# Editing a nanobody against a Bacillus group-specific protein

The starting design was a 115-residue nanobody modelled against a group-specific protein from Bacillus, possibly one domain of it. All structures and effects of edits were computed, not measured. Numbering runs sequentially along each chain, not by an antibody scheme.

Target: MSKNANVLLSQIEIVIEITKNKQKEKEDPFYEDLLKRLNRLANYLQSNDYTNDGLESRRIKGAVRAYTDTGLVKSFDDPLLIELDKLETMLNEN

Starting binder: EVQLVESGGGLVQTGDSLRLSCAASGSTISRYVSAWFRQAPGKQRELVARVLIRGTINYADFAKVRFTISRDTAKQTVYLQMSSLRPEDTAVYYCAVGRSGVHYWGQGTQVTVSS

Backbone model:
Amino acid sequence: MSKNANVLLSQIEIVIEITKNKQKEKEDPFYEDLLKRLNRLANYLQSNDYTNDGLESRRIKGAVRAYTDTGLVKSFDDPLLIELDKLETMLNEN
Amino acid sequence: EVQLVESGGGLVQTGDSLRLSCAASGSTISRYVSAWFRQAPGKQRELVARVLIRGTINYADFAKVRFTISRDTAKQTVYLQMSSLRPEDTAVYYCAVGRSGVHYWGQGTQVTVSS
Repeated sequence: MSKNANVLLSQIEIVIEITKNKQKEKEDPFYEDLLKRLNRLANYLQSNDYTNDGLESRRIKGAVRAYTDTGLVKSFDDPLLIELDKLETMLNEN
Repeated sequence: EVQLVESGGGLVQTGDSLRLSCAASGSTISRYVSAWFRQAPGKQRELVARVLIRGTINYADFAKVRFTISRDTAKQTVYLQMSSLRPEDTAVYYCAVGRSGVHYWGQGTQVTVSS
């Protein structure tokens, strides 16, 4: 696993943990779908054959915007917003 | 401790534009989520726009078309450009920064839009 894949995987795990905590607090299809996408991306990054094209097709692009549209955001500094934005930025910098 | 000072409010007419500024102490802008809120008389304080730590911007639905948030990290300043102002935009506008539940607020600047 490359150094970039390790850094991405670490950030994915942070976002997964926060999302699980939010789902425990209030069940919502948004969190369930986000967890599925994050797990799929993590599994892909752990594969021996991942490619930049494969990463692009598995991006969680627009997830920050989607989250803010849900009405689930409790505060302007919501930790899921912050860490999801960090992950999206890291994926864009590939 | 973070200090925030808003400026640029005032009395304007419907259709006018106005630019609000929020000067932050220290190296605040790159470390915190920055936001503008407003509170109209008798209403709850509501988010207008935010800039996430890495620069991603989100707007409330009412602000998406007419307002623009921006920041200048060198000047440690957050801006709110308001266009096509309406009487319903009359409110005290507050600058805020936050991270991990720690929030700092400015004193607010009054914006009054007359018919």

The binder sat across a target loop and the neighbouring helices. Its Val33, Ala35, Phe37, Ala96 and His103 surrounded the target's Phe76, while its third complementarity-determining region (CDR3) hydrogen-bonded to the target's Asp77. CDR2 lay along the target helix running from Leu81 to Thr89.

## Trial 1: valine 33 to alanine, alanine 96 to leucine

When valine 33 to alanine and alanine 96 to leucine were introduced, predicted binding weakened sharply. Val33 had packed against the target's Phe76, Asp77 and Ile82, and Ala96 against Phe76. The variant could not be placed reliably. Shrinking one side chain may have left a gap, and enlarging the other may have crowded the ring, but the effects were not separable. Both edits were dropped.

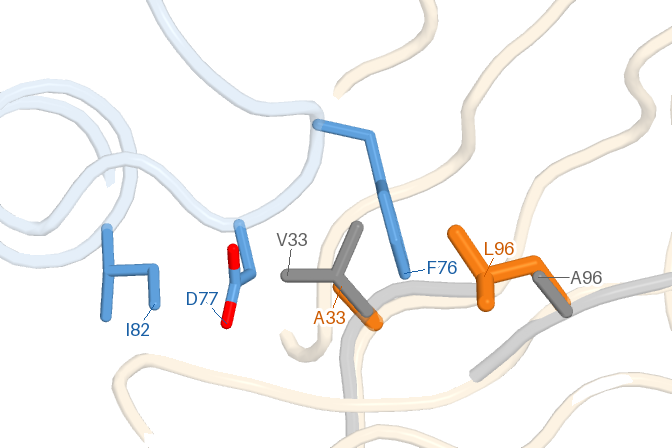
Valine 33 to alanine and alanine 96 to leucine, overlaid on the earlier pose, with old side chains gray, new ones orange and the target's Phe76, Asp77 and Ile82 blue. The close-ups each come from a single predicted structure, whose polar contacts are dashed; a bond that most other predictions lack is treated as absent in the text.

## Trial 2: glycine 101 to asparagine

Glycine 101 to asparagine lowered predicted affinity and was discarded. The backbone of Gly101 had hydrogen-bonded to the target's Asp77, whereas the variant's position was uncertain. Glycine permits tight turns, and adding a side chain may have disturbed this one.

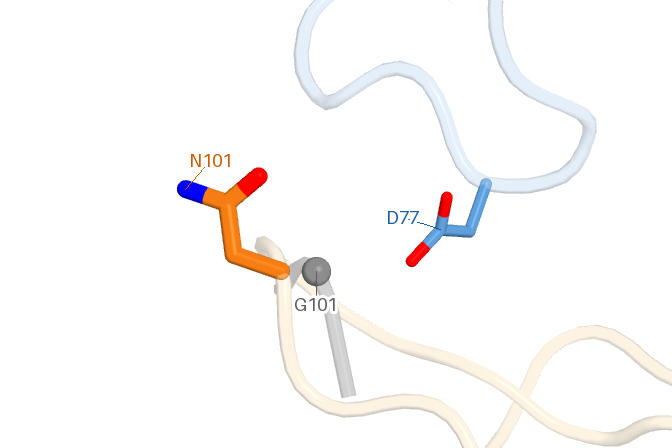
Glycine 101 to asparagine, with the target's Asp77.

## Trial 3: arginine 54 to tyrosine, threonine 56 to serine

With arginine 54 to tyrosine and threonine 56 to serine, predicted binding went up. Arg54 had rested on the target's Lys86 and Thr89. Tyr54 packed on Asp85 and Lys86 and made a backbone hydrogen bond to Asp85, while Ser56 kept threonine's bond to that aspartate. A neutral ring plausibly suited the neighbouring lysine better than another positive charge, although neither edit was tested alone. The pair entered the running best.

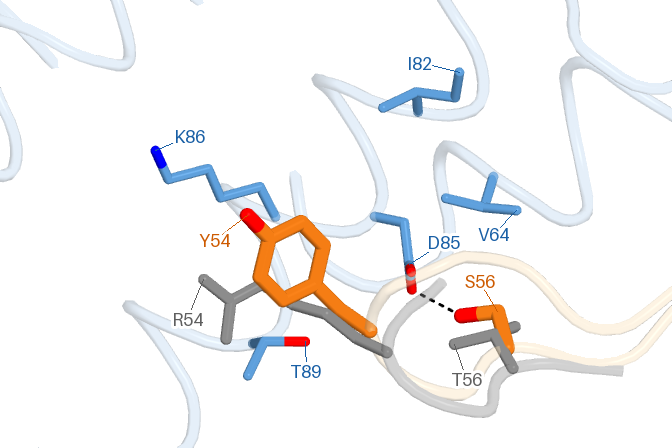
Arginine 54 to tyrosine and threonine 56 to serine, with the target's Asp85, Lys86 and Thr89.

## Trial 4: tyrosine 54 to arginine, valine 102 to aspartate

Against the running best, tyrosine 54 to arginine with valine 102 to aspartate was a predicted loss. Arg54 retained its contacts with the target's Asp85 but lost the packing on Lys86. Asp102, like valine, only grazed the target's Asp77, yet brought a like charge near it. Either change could have been responsible, and neither was kept.

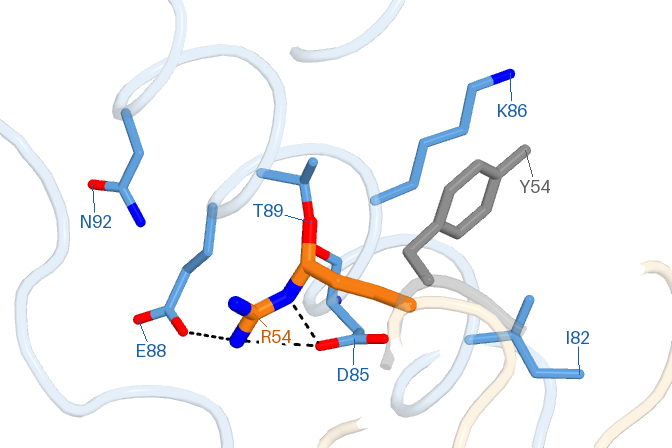
Tyrosine 54 to arginine, with the target's Asp85, Lys86 and Thr89.

## Trial 5: valine 33 to glycine, isoleucine 53 to leucine

Introducing valine 33 to glycine and isoleucine 53 to leucine weakened predicted binding severely. Both original residues had touched the target's Ile82, and Val33 also met Phe76 and Asp77. No dependable pose emerged, and the pair was dropped. Lost packing at position 33 would fit trial 1, but the reshaped side chain at 53 may have contributed.

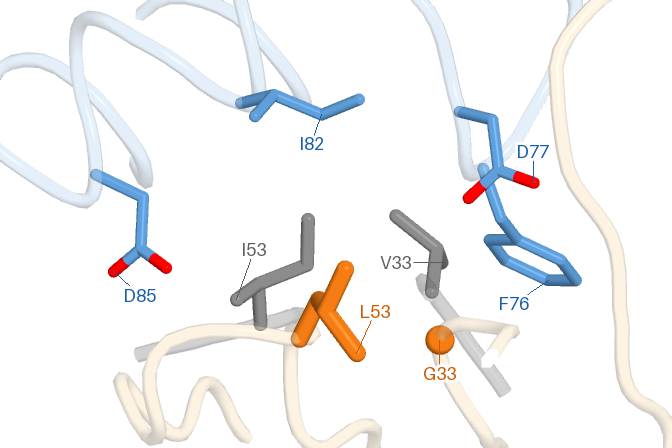
Valine 33 to glycine and isoleucine 53 to leucine, with the target's Phe76, Asp77 and Ile82.

## Trial 6: serine 56 to threonine, asparagine 58 to glutamine

Predicted affinity was about level after serine 56 to threonine and asparagine 58 to glutamine. Either hydroxyl side chain at 56 hydrogen-bonded to the target's Asp85. The longer Gln58 kept asparagine's packing on the target's Thr68 and added a hydrogen bond to it. That brought no evident net benefit, perhaps because such bonds largely replace ones to water. The running best stood.

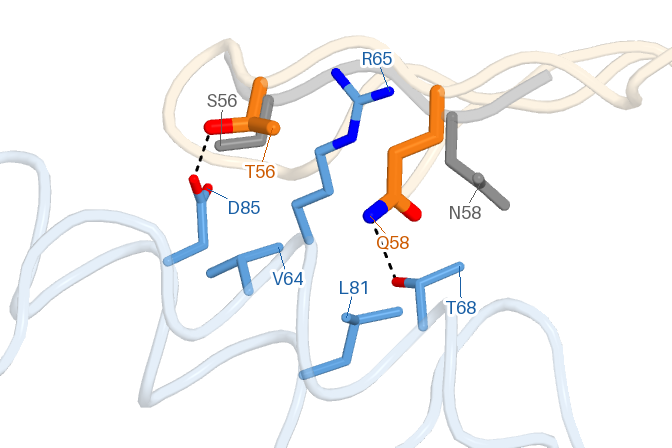
Serine 56 to threonine and asparagine 58 to glutamine, with the target's Thr68 and Asp85.

## Trial 7: alanine 35 to threonine, serine 100 to lysine

With alanine 35 to threonine and serine 100 to lysine, predicted binding fell steeply. Ala35 had packed on the target's Phe76, and the backbone of Ser100 had bonded to Asp77. The variant had no trustworthy placement and was discarded. Threonine may have been too bulky or polar beside the ring, though lysine's share remained unknown.

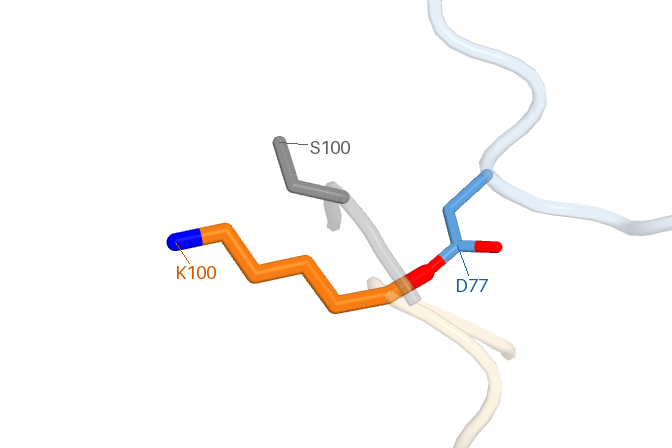
Serine 100 to lysine, with the target's Asp77.

## Trial 8: leucine 52 to glutamine

The predicted outcome for leucine 52 to glutamine was a large loss. Leu52 had packed against the target's Leu81 and Asp85, and without it the binder found no convincing pose. A polar amide was probably a poor substitute in a hydrophobic leucine-to-leucine contact. Leu52 stayed.

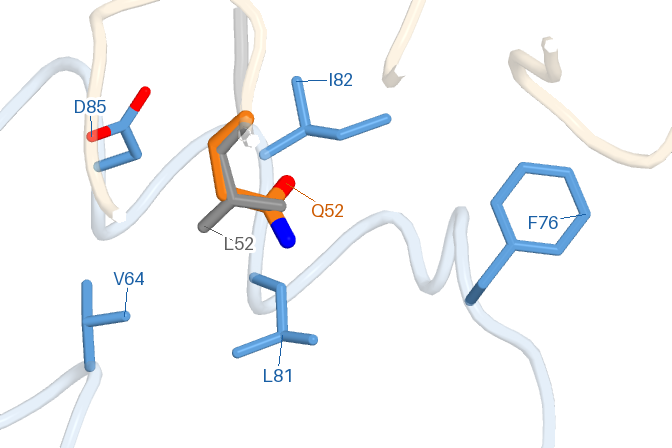
Leucine 52 to glutamine, with the target's Leu81 and Asp85.

## Trial 9: alanine 96 to tyrosine

When alanine 96 to tyrosine was introduced, predicted binding became much weaker. Alanine's methyl group had met the target's Phe76, and the tyrosine variant could not be positioned with confidence. The larger side chain probably occupied space that Phe76 needed, a reading consistent with leucine in trial 1. Ala96 was retained.

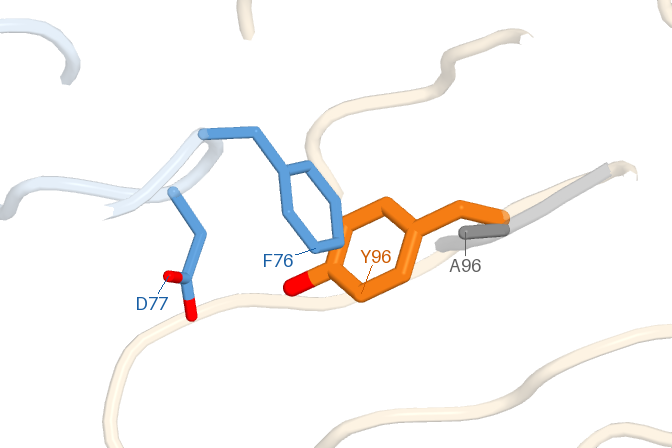
Alanine 96 to tyrosine, overlaid on the earlier pose, with the target's Phe76 and Asp77.

## Trial 10: serine 100 to tyrosine

Serine 100 to tyrosine raised predicted affinity. Serine had contributed only a backbone hydrogen bond to the target's Asp77. Tyr100 preserved it, packed against the target's Pro79, Ile82 and Glu83, and hydrogen-bonded to Glu83. A ring tipped with a hydroxyl appeared well matched to this nonpolar patch with an acidic edge. The edit was carried forward.

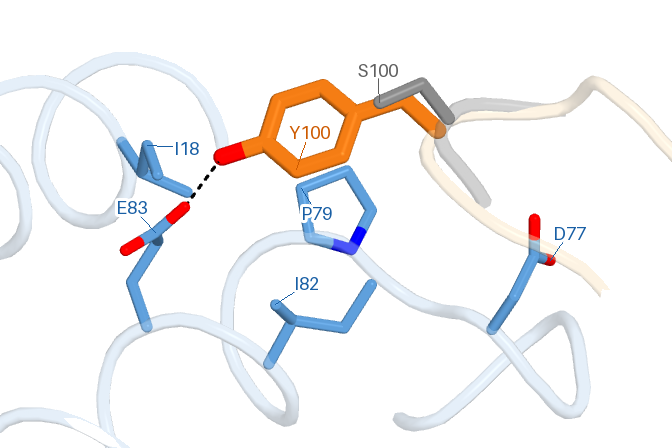
Serine 100 to tyrosine, with the target's Asp77, Pro79, Ile82 and Glu83.

## Trial 11: valine 33 to arginine

With valine 33 to arginine, predicted binding dropped sharply. Valine's packing on the target's Phe76, Asp77 and Ile82 gave way to an uncertain pose, despite the chance of a charge pair with Asp77. Together with the alanine and glycine variants, this suggested a snug site suited to a medium-sized hydrophobic residue. Val33 remained.

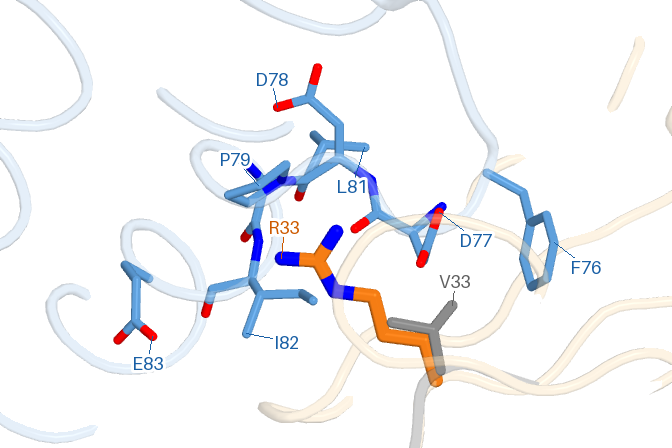
Valine 33 to arginine, overlaid on the earlier pose, with the target's Phe76, Asp77 and Ile82.

## Trial 12: histidine 103 to glutamine

Relative to the running best, histidine 103 to glutamine was a predicted gain. Gln103 kept histidine's packing on the target's Phe76 and Asp77 and its hydrogen bond to Asp77, and added a bond to Ser75. The binder's Tyr100 also gained a backbone-to-backbone bond with Asp77. The flexible amide may have let CDR3 settle more closely against the target loop. The edit was adopted.

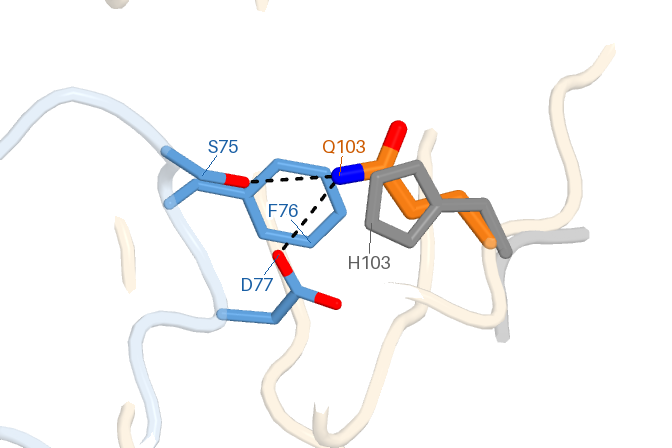
Histidine 103 to glutamine, with the target's Ser75, Phe76 and Asp77.

## Trial 13: glycine 98 to histidine, tyrosine 100 to valine

Introducing glycine 98 to histidine and tyrosine 100 to valine weakened predicted binding greatly. Gly98 had only brushed the target's Phe76 and Asp77, while Tyr100 had bonded to Asp77 and Glu83 and covered Pro79 and Ile82. The variant lacked a reliable pose and was dropped. Histidine may have crowded the loop, and valine probably lacked tyrosine's reach, so neither could be singled out.

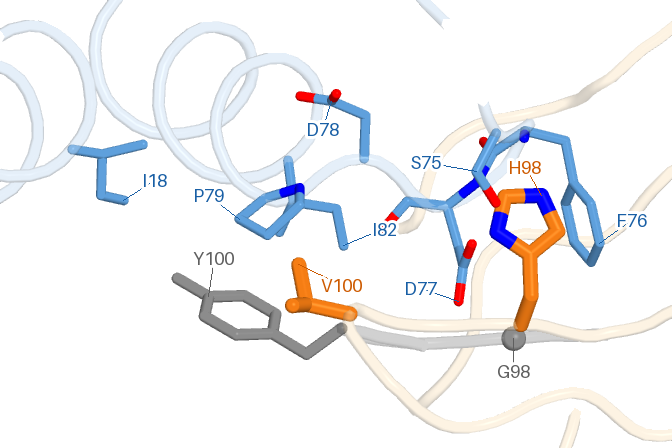
Glycine 98 to histidine and tyrosine 100 to valine, overlaid on the earlier pose, with the target's Phe76, Asp77, Pro79 and Ile82.

## Trial 14: arginine 31 to threonine, isoleucine 53 to proline

Predicted affinity hardly moved with arginine 31 to threonine and isoleucine 53 to proline. Position 31 made no lasting target contact in either form, and Pro53 packed on the target's Ile82 as isoleucine had. The binder's Arg99 gained packing on Ile82, while Tyr100 lost a backbone hydrogen bond to the target's Asp77. These shifts may have cancelled, and the pair was not kept.

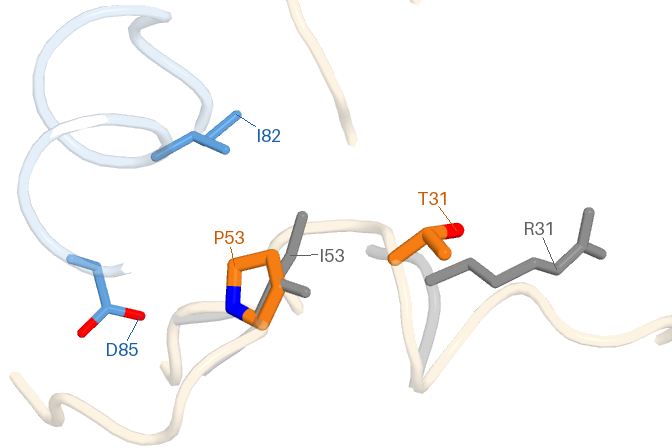
Arginine 31 to threonine and isoleucine 53 to proline, with the target's Ile82 and Asp85.

## Trial 15: serine 34 to methionine, valine 102 to glutamine

With serine 34 to methionine and valine 102 to glutamine, predicted binding stayed put. Neither residue at 34 engaged the target consistently, and Gln102 skimmed the target's Asp77 just as valine had. Both side chains apparently lay outside the working interface. The running best was unchanged.

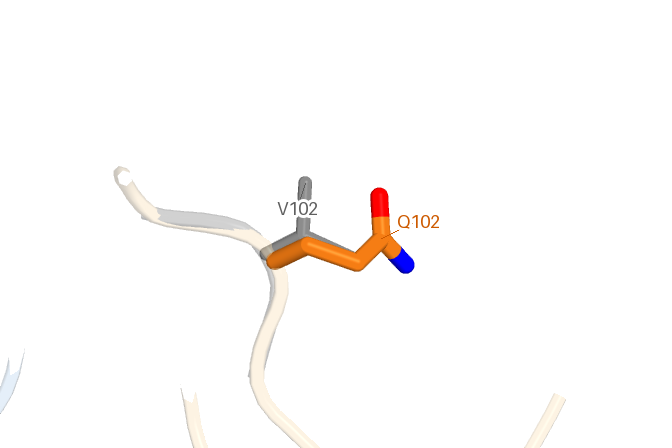
Valine 102 to glutamine, with no target residue near enough to be drawn.

## Trial 16: glycine 98 to tryptophan

The predicted outcome for glycine 98 to tryptophan was a heavy loss. Gly98 had made only glancing contact with the target's Phe76 and Asp77, yet the variant could not be placed with any certainty. As with histidine in trial 13, the loop may have lacked room for a ring or needed glycine's flexibility. Gly98 was kept.

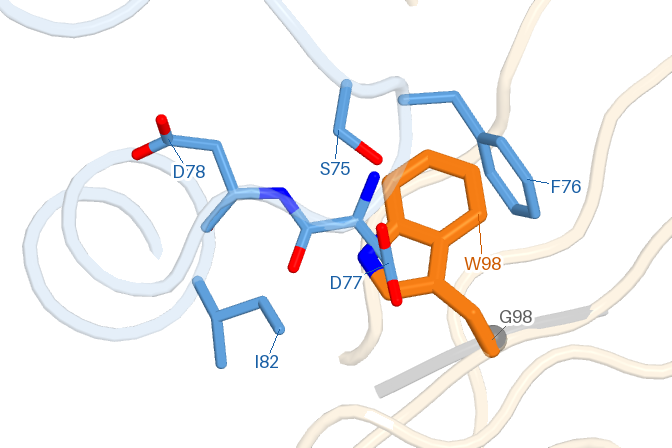
Glycine 98 to tryptophan, overlaid on the earlier pose, with the target's Ser75, Phe76 and Asp77.

## Trial 17: valine 102 to glutamine

When valine 102 to glutamine was introduced alone, predicted binding stayed about the same. Contact with the target's Asp77 was marginal before and after. This implied that the methionine in trial 15 had also mattered little. The edit was not carried forward.

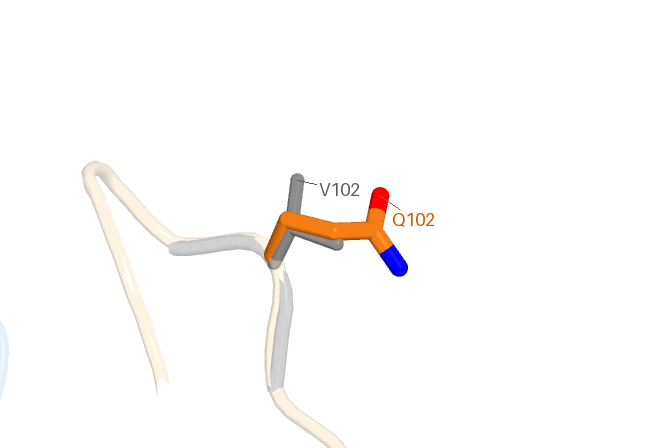
Valine 102 to glutamine, with no target residue within drawing range.

## The final design

The overall best came from trial 12 and differed from the start by Tyr54, Ser56, Tyr100 and Gln103. Its predicted binding was far better than the starting design's, and its interface was modelled with confidence. The binder's Trp105 now also packed on the target's Phe76, and the backbones of Gly55 and Ser56 bonded to the target's Asp85.

Final binder: EVQLVESGGGLVQTGDSLRLSCAASGSTISRYVSAWFRQAPGKQRELVARVLIYGSINYADFAKVRFTISRDTAKQTVYLQMSSLRPEDTAVYYCAVGRYGVQYWGQGTQVTVSS

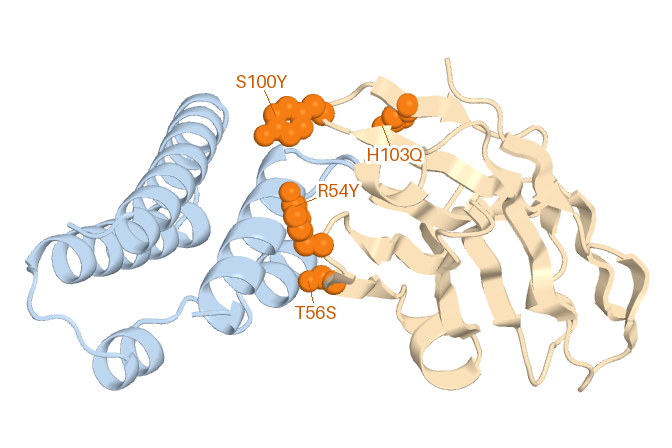
The final complex, with the target pale blue, the binder pale orange and side chains that differ from the start as orange spheres.

## What the target wants

The predictions favored a closely fitted, largely hydrophobic pocket around the target's Phe76, built from the binder's Val33, Ala35, Phe37, Ala96 and Trp105, with Leu52 against the target's Leu81. Around the target's Asp77, they favored backbone hydrogen bonds from binder positions 99 to 101, glycines at 98 and 101, and glutamine at 103 reaching the target's Ser75.

Along the helix, they favored tyrosine at binder position 100, spanning the target's Pro79, Ile82 and Glu83. Tyrosine at 54 together with serine at 56 suited the target's Asp85 and Lys86, although threonine at 56 made the same side-chain bond. Binder positions 31, 34, 53, 58 and 102 appeared to tolerate some substitutions.

The predictions argued against bulk at binder positions 96 and 98, a side chain at 101, a polar residue at 52 and arginine at 33. Shrinking Val33, enlarging Ala35 and placing an acid at 102 were also suspect, though each was seen only alongside another edit.